Mutating a minibinder against a VapC family toxin

The target was a VapC family toxin of a type II toxin-antitoxin system, from a candidate division WOR-3 bacterium.

Target sequence: MATEPAPLLYIETSVFGFCFDEEPRNVLRRESALTLLRQMRLGILDGGTSPVTYHEFEGAAEPLRSRLLELLNDVRILPADDEEVERLAQVYLREGIVPSKFADDARHVAYATICGAGVLVSLNLRHLANEWTERKVAAVNQRERYGILHIRTPEEVLSYEG

Starting minibinder: MKKFTRDEIIRLYHKFLDNMDDEEDEALEELLEERGIDFSDTDEQYQALLEALEEFAEEHPGNPALRQIMIDFYNQ

Computed backbone of the complex, before any changes:
Amino acid sequence: MATEPAPLLYIETSVFGFCFDEEPRNVLRRESALTLLRQMRLGILDGGTSPVTYHEFEGAAEPLRSRLLELLNDVRILPADDEEVERLAQVYLREGIVPSKFADDARHVAYATICGAGVLVSLNLRHLANEWTERKVAAVNQRERYGILHIRTPEEVLSYEG
Amino acid sequence: MKKFTRDEIIRLYHKFLDNMDDEEDEALEELLEERGIDFSDTDEQYQALLEALEEFAEEHPGNPALRQIMIDFYNQ
Repeated sequence: MATEPAPLLYIETSVFGFCFDEEPRNVLRRESALTLLRQMRLGILDGGTSPVTYHEFEGAAEPLRSRLLELLNDVRILPADDEEVERLAQVYLREGIVPSKFADDARHVAYATICGAGVLVSLNLRHLANEWTERKVAAVNQRERYGILHIRTPEEVLSYEG
Repeated sequence: MKKFTRDEIIRLYHKFLDNMDDEEDEALEELLEERGIDFSDTDEQYQALLEALEEFAEEHPGNPALRQIMIDFYNQ
């Protein structure tokens, strides 16, 4: 018997970026990102993103910037208290969970946590979507009395539908 | 020979990144891709990451902080 509804998904910057990645080695990553976003548009999956993603895309070079921002038009912004997000992001940075110069990665984790997502969806394998980072985030979230956050690639999220 | 924990190797990787510019970041990313490093939680992946970082420091003498980071890492 199913015991839990599908989790709320927080989608960070890399997932949107891979939608336009044409490197042959990334074809599976691109296809899974596109499929995940389509399932969100159809209401099969529930999720959104945050202003952190918009800020990161504002710095991208054209024509990619315009394409990324148009893609985001169909993705809702999940509500979260910006001050609480920044405070928690600084905790992650002090703990060394992500490299300090990639502070927006910490803000994504914090935003996903504060907005109540069950899953942070990421293709940033180096800093976010890996087991070491997930374990460290889980430890901080437990200590700070936040909910459980899983970190998954789009492919991993789509596999749970099977 | 001394074995390092996964925590130690990841923190070494983070320290590299914190001491590198954008051009070096791209070069390291290319090396990690070339070596098939995907950050899976296996001993083989972490050993490959460590070896790649050491190789990178040797091949980038123009950034002496990386060599010093490796020296400090092995002497801890």

All structures and outcomes described here were computed, and none was confirmed by experiment.

The first design carried D41R, and the verdict was that predicted binding worsened. In a binder loop, D41 had rested against the target's E131, despite their like charges, and formed a salt bridge with R135. Arginine lost the bridge and hardly reached E131. A positive charge was probably unwelcome so near R135, and the starting design remained the incumbent.

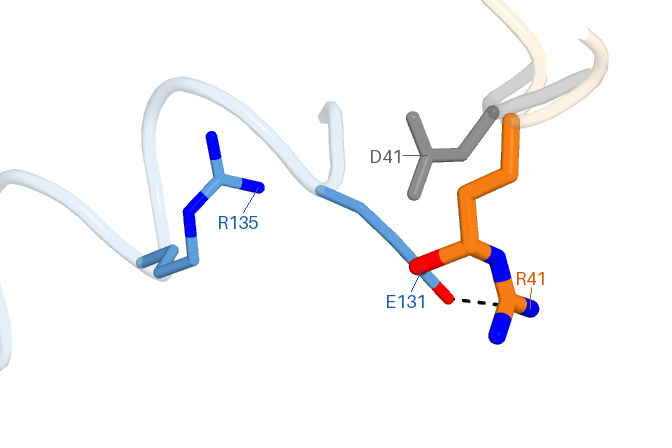
D41R beside target residues E131 and R135, with the old side chain in gray, the new one in orange and the target's residues in blue. In every panel, a dashed line is a polar contact in that particular model; the text follows the consensus of the predictions, so the two can differ.

D18L was a predicted regression from the incumbent. D18, in the binder's first helix, had hydrogen-bonded to the target's S100 and to the backbone of S100 and K101. Leucine has no polar side-chain atoms for such bonds and only grazed S100. Along the same helix, R11 lost its hydrogen bond to the target's E95, and H14 lost its contacts with G96 and V98.

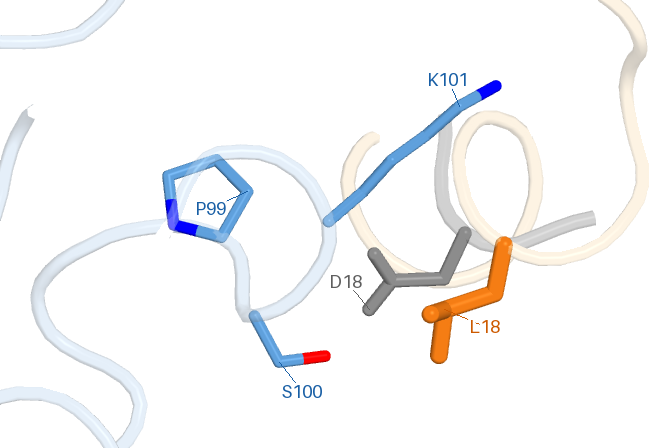
D18L with target residues P99, S100 and K101.

With D18H, the binder was expected to grip the target far more loosely than the incumbent did. No reliable pose emerged, so the histidine's contacts could not be read. Histidine can form hydrogen bonds, but its bulky ring was probably a poor substitute for a compact carboxylate against the target's S100 and K101 backbone.

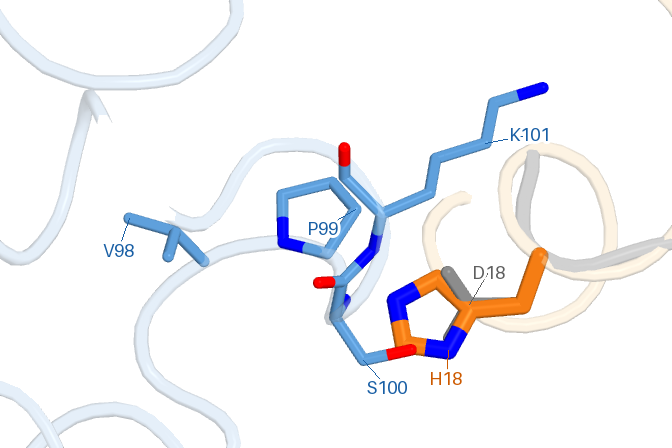
D18H laid onto the earlier design's pose, with target residues V98, P99, S100 and K101.

Once I10V/L17E was introduced into the first helix, the modelled interaction strengthened, and this design became the incumbent. Valine lay against the target's W132 as isoleucine had. Glutamate kept the leucine's contacts with the target's P99, F102 and H127 and its backbone hydrogen bond to K101, while adding a salt bridge to R126 and a hydrogen bond to H127. The binder's D25 also switched its salt bridge from K101 to R126.

Glutamate plausibly suited this site because its methylene groups could continue the packing while its charged tip reached polar partners. The two mutations came together, however, so neither could be credited alone.

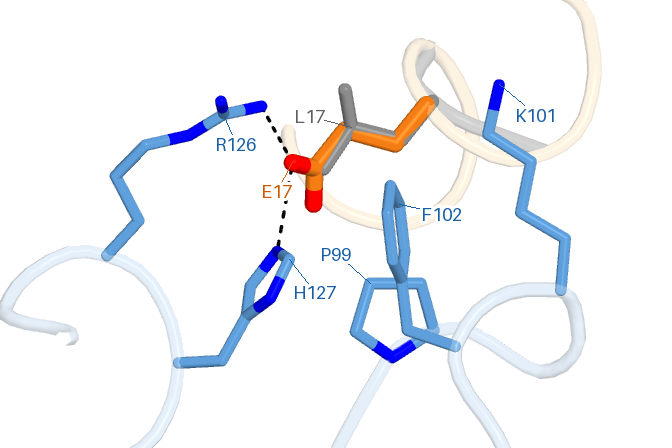
L17E with target residues P99, K101, F102, R126 and H127.

In terms of predicted binding, R11H was a large step backward. In the incumbent, R11 reached from the first helix to hydrogen-bond with the target backbone at E95 and G96, and it lay against W132. The histidine design could not be placed with confidence. Arginine's length and hydrogen-bond donors apparently outweighed the drawback of sitting near the target's positively charged K136.

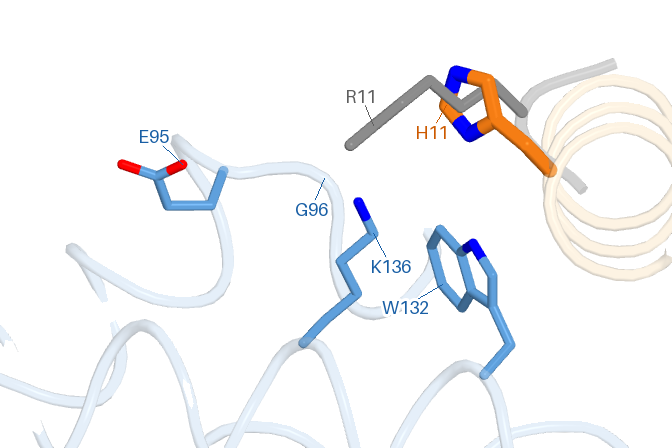
R11H with target residues E95, G96, W132 and K136.

For D7I/M20E, the computed verdict was that binding worsened greatly, and again there was no dependable pose. D7, early in the first helix, had made a hydrogen bond to the target's W132 and a salt bridge to K136, neither of which an isoleucine side chain can supply. M20, in the loop after that helix, had bonded to the target's K101 through its backbone. Either mutation, or both, could have caused the decline.

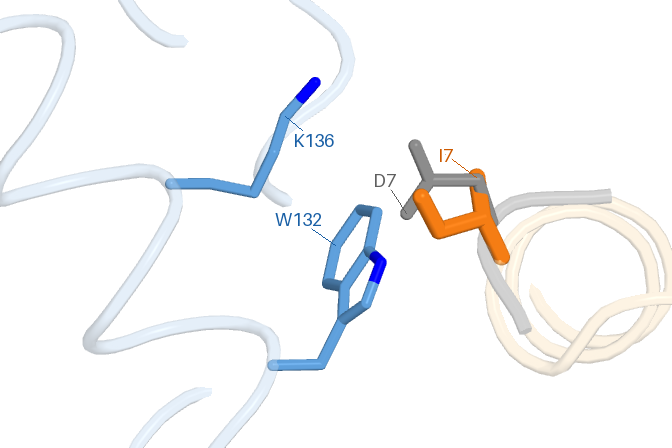
D7I with target residues W132 and K136.

R6L/V10I was modelled as a regression from the incumbent. In the first helix, leucine settled against the target's W132, which R6 had only brushed, and the restored isoleucine touched the same ring as valine had. The binder's R11 lost its hydrogen bond to the target's G96. These contacts did not clearly explain the result, but more hydrophobic bulk around W132 brought no predicted benefit in this pairing.

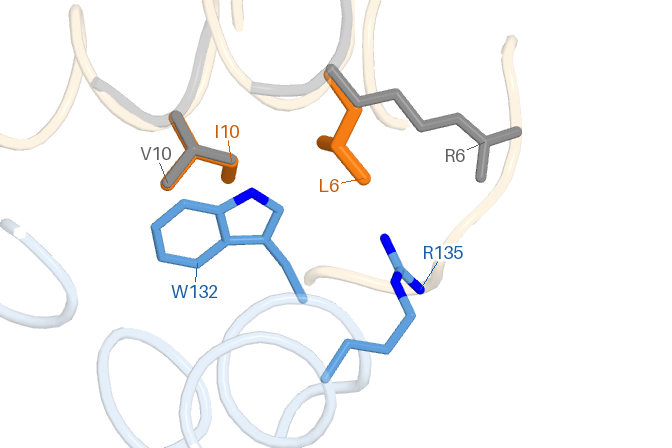
R6L/V10I with target residues W132 and R135.

With the loop mutations D21S/D41Y, the binder was expected to hold the target about as tightly as the incumbent, which was retained. D21 had scarcely touched the target's K101, and serine found no lasting partner. Tyrosine gave up the aspartate's contacts with E131 and R135 and leaned on the target's N130 and W132 instead, while the binder's R11 again lost its bond to G96. The new packing may have offset the missing salt bridge, which was evidently dispensable in this combination.

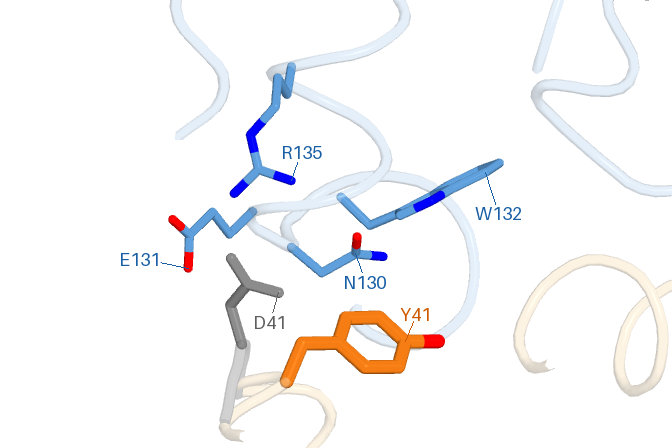
D41Y with target residues N130, E131, W132 and R135.

Once F16I was made, the predicted interaction strengthened, and this design became the incumbent. Neither side chain at this position in the first helix made steady contact with the target, so the contacts did not explain the gain. An effect on the binder's own packing was possible. The bond from R11 to the target's G96 disappeared here too, which suggested that it was not essential.

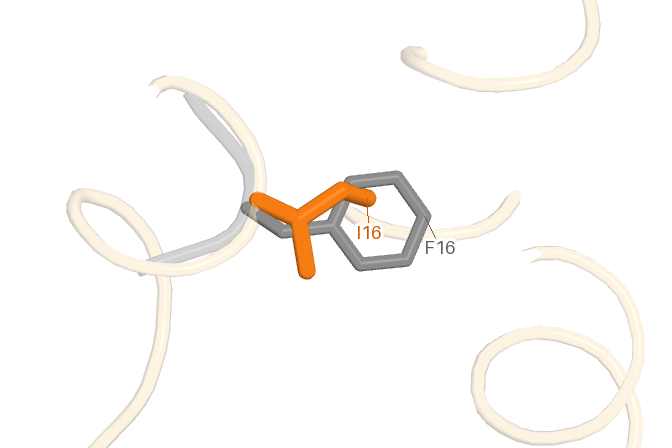
F16I, with no target residue close enough to be drawn.

In terms of computed binding, D21E was an improvement, and it was carried forward in the new incumbent. The marginal contact of this loop position with the target's K101 vanished, and glutamate gained no regular partner. Elsewhere, the binder's L32 came to rest against the target's R126, while E17 lost its backbone bond to K101. The benefit was probably indirect, perhaps a small shift in how the second helix was seated.

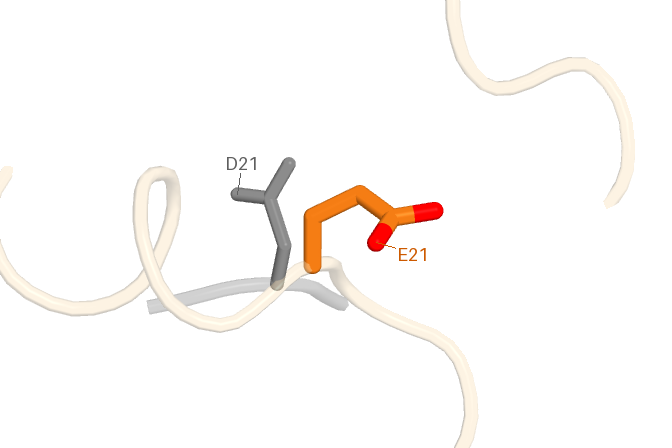
D21E, with no target residue close enough to be drawn.

The verdict on M20A was that predicted binding worsened. In the incumbent, this loop methionine bonded to the target's K101 through its backbone and laid its side chain against F102. Alanine kept the backbone bond but was too short to reach the aromatic ring. The binder's E17 regained its backbone bond to K101, but L32 lost contact with R126. The loss of nonpolar packing was the likely cost.

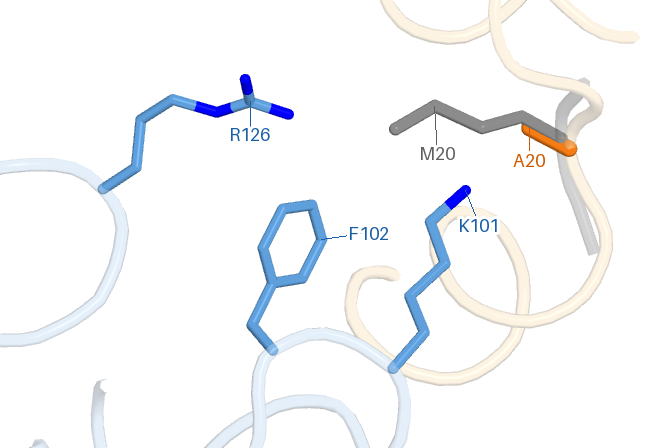
M20A with target residues K101, F102 and R126.

V10N/D18N came out as a predicted regression from the incumbent. N10 still lay against the target's W132. N18 kept the hydrogen bonds to S100 and K101 and the contact with P99, though it no longer packed against S100, and the binder's F39 picked up a contact with N130. With so much preserved, the cause was uncertain. A polar amide may have suited W132 less well than valine, or a neutral amide may have accepted hydrogen bonds less strongly than aspartate.

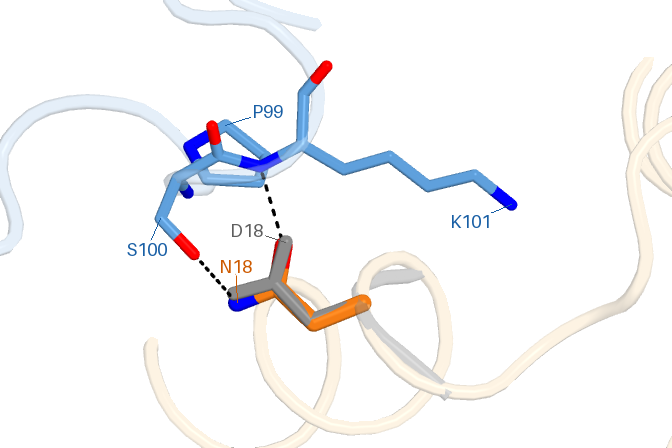
D18N with target residues P99, S100 and K101.

With E30D, the binder was expected to grip about as tightly as before, and the incumbent stayed. Neither acid at this position in the second helix engaged the target consistently. Shortening the side chain while keeping its charge appeared to matter little.

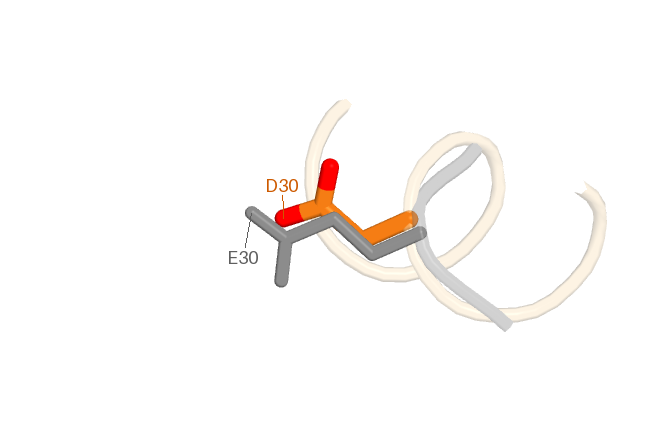
E30D, with no target residue close enough to be drawn.

Once D7V/Y13W was introduced into the first helix, the modelled interaction weakened sharply. Valine lost the aspartate's hydrogen bond to the target's W132 and its salt bridge to K136. Tryptophan replaced the tyrosine's hydrogen bond to R126 with packing against R126 and W132. The binder's H14 came away from W132, while F39 gained contacts with it and with N130.

The new packing apparently failed to make up for the lost interactions. Both designs with a hydrophobic residue at position 7 had fared much worse in the predictions, which pointed to a role for D7, although each carried a second mutation.

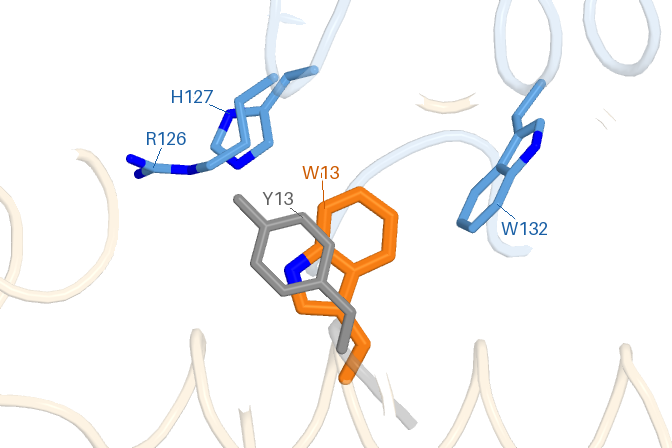
Y13W with target residues R126, H127 and W132.

In terms of predicted binding, D18E/F39M was a step backward. Glutamate kept the hydrogen bonds to the target's S100 but lost the one to the K101 backbone, as well as the packing against S100. In the binder's loop, F39 had lain against the target's L125 and R126, whereas methionine touched N130 instead. The longer acid may have overreached its site, or the aromatic ring may have been missed, and this design could not distinguish the two.

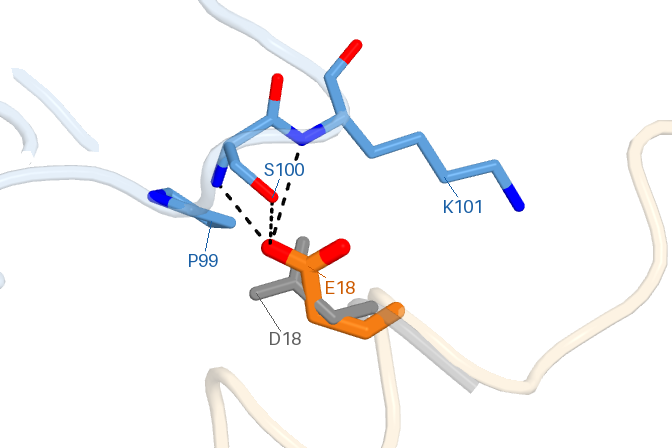
D18E with target residues P99, S100 and K101.

For E26Q, the verdict was that computed binding held steady, and the mutation was not kept. Neither glutamate nor glutamine at this position in the second helix had a stable partner on the target, so removing the charge broke no salt bridge across the interface.

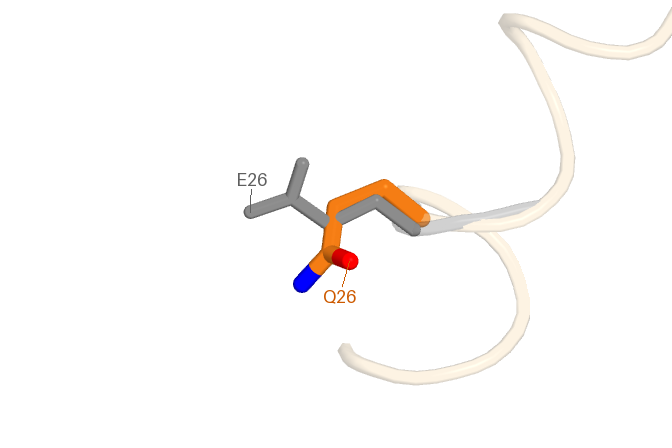
E26Q, with no target residue close enough to be drawn.

L32A was predicted to be a large regression from the incumbent. L32, in the second helix, had rested against the target's R126, and alanine made no lasting contact. The binder's E29 gained packing against R126, apparently without compensating. An arginine has a long nonpolar stem as well as a charged tip, and leucine may have supported that stem. It may also have helped hold the binder's helices together.

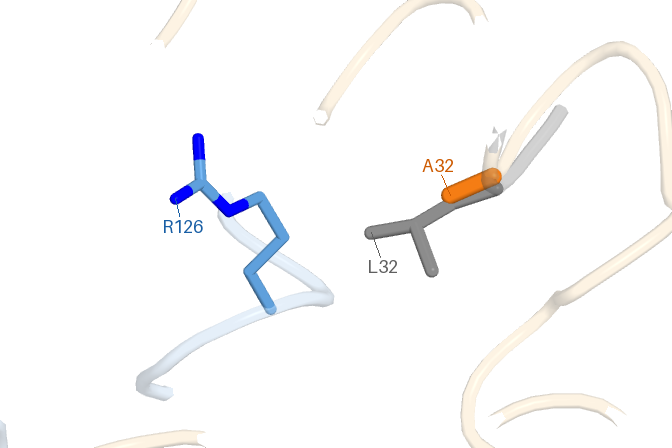
L32A with target residue R126.

The best design overall was therefore the one that arose with D21E. It carried I10V/F16I/L17E/D21E, had a confidently modelled interface and was predicted to bind far better than the starting design.

Final minibinder: MKKFTRDEIVRLYHKIEDNMEDEEDEALEELLEERGIDFSDTDEQYQALLEALEEFAEEHPGNPALRQIMIDFYNQ

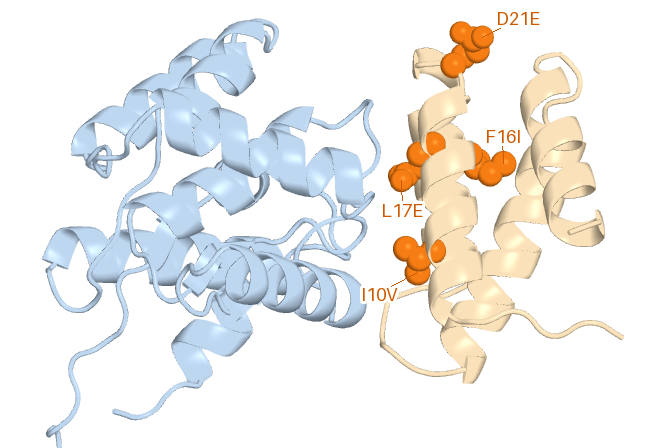
The whole final complex, with the target in pale blue, the binder in pale orange and the side chains that differ from the start as orange spheres.

The predictions favored a binder whose first helix ran from the target's W132 to its loop around S100. Near W132 and K136, they favored an acid at binder position 7, a modest hydrophobic side chain at 10 and arginine at 11 reaching the E95 backbone. H14 bridged the target's G96, V98, P99 and W132, though it was never varied. At the loop, the preference was for aspartate at 18 to bond with S100 and K101, and a long nonpolar side chain at 20 to cover F102.

Around the target's R126, the favored arrangement combined charge with packing. Binder residues E17, D25 and E29 supplied salt bridges, Y13 a hydrogen bond, and L32 and F39 nonpolar surface, while D22 and E33 paired with the target's K101 and R25. I16 and E21 were preferred without steady target contacts, and positions 26 and 30 tolerated conservative changes.

The predictions argued most directly against leucine or histidine at binder position 18, histidine at 11, alanine at 20 or 32, and arginine at 41. Less certainly, because those mutations came in pairs, they also disfavored hydrophobic residues at 7 and even close relatives of aspartate at 18.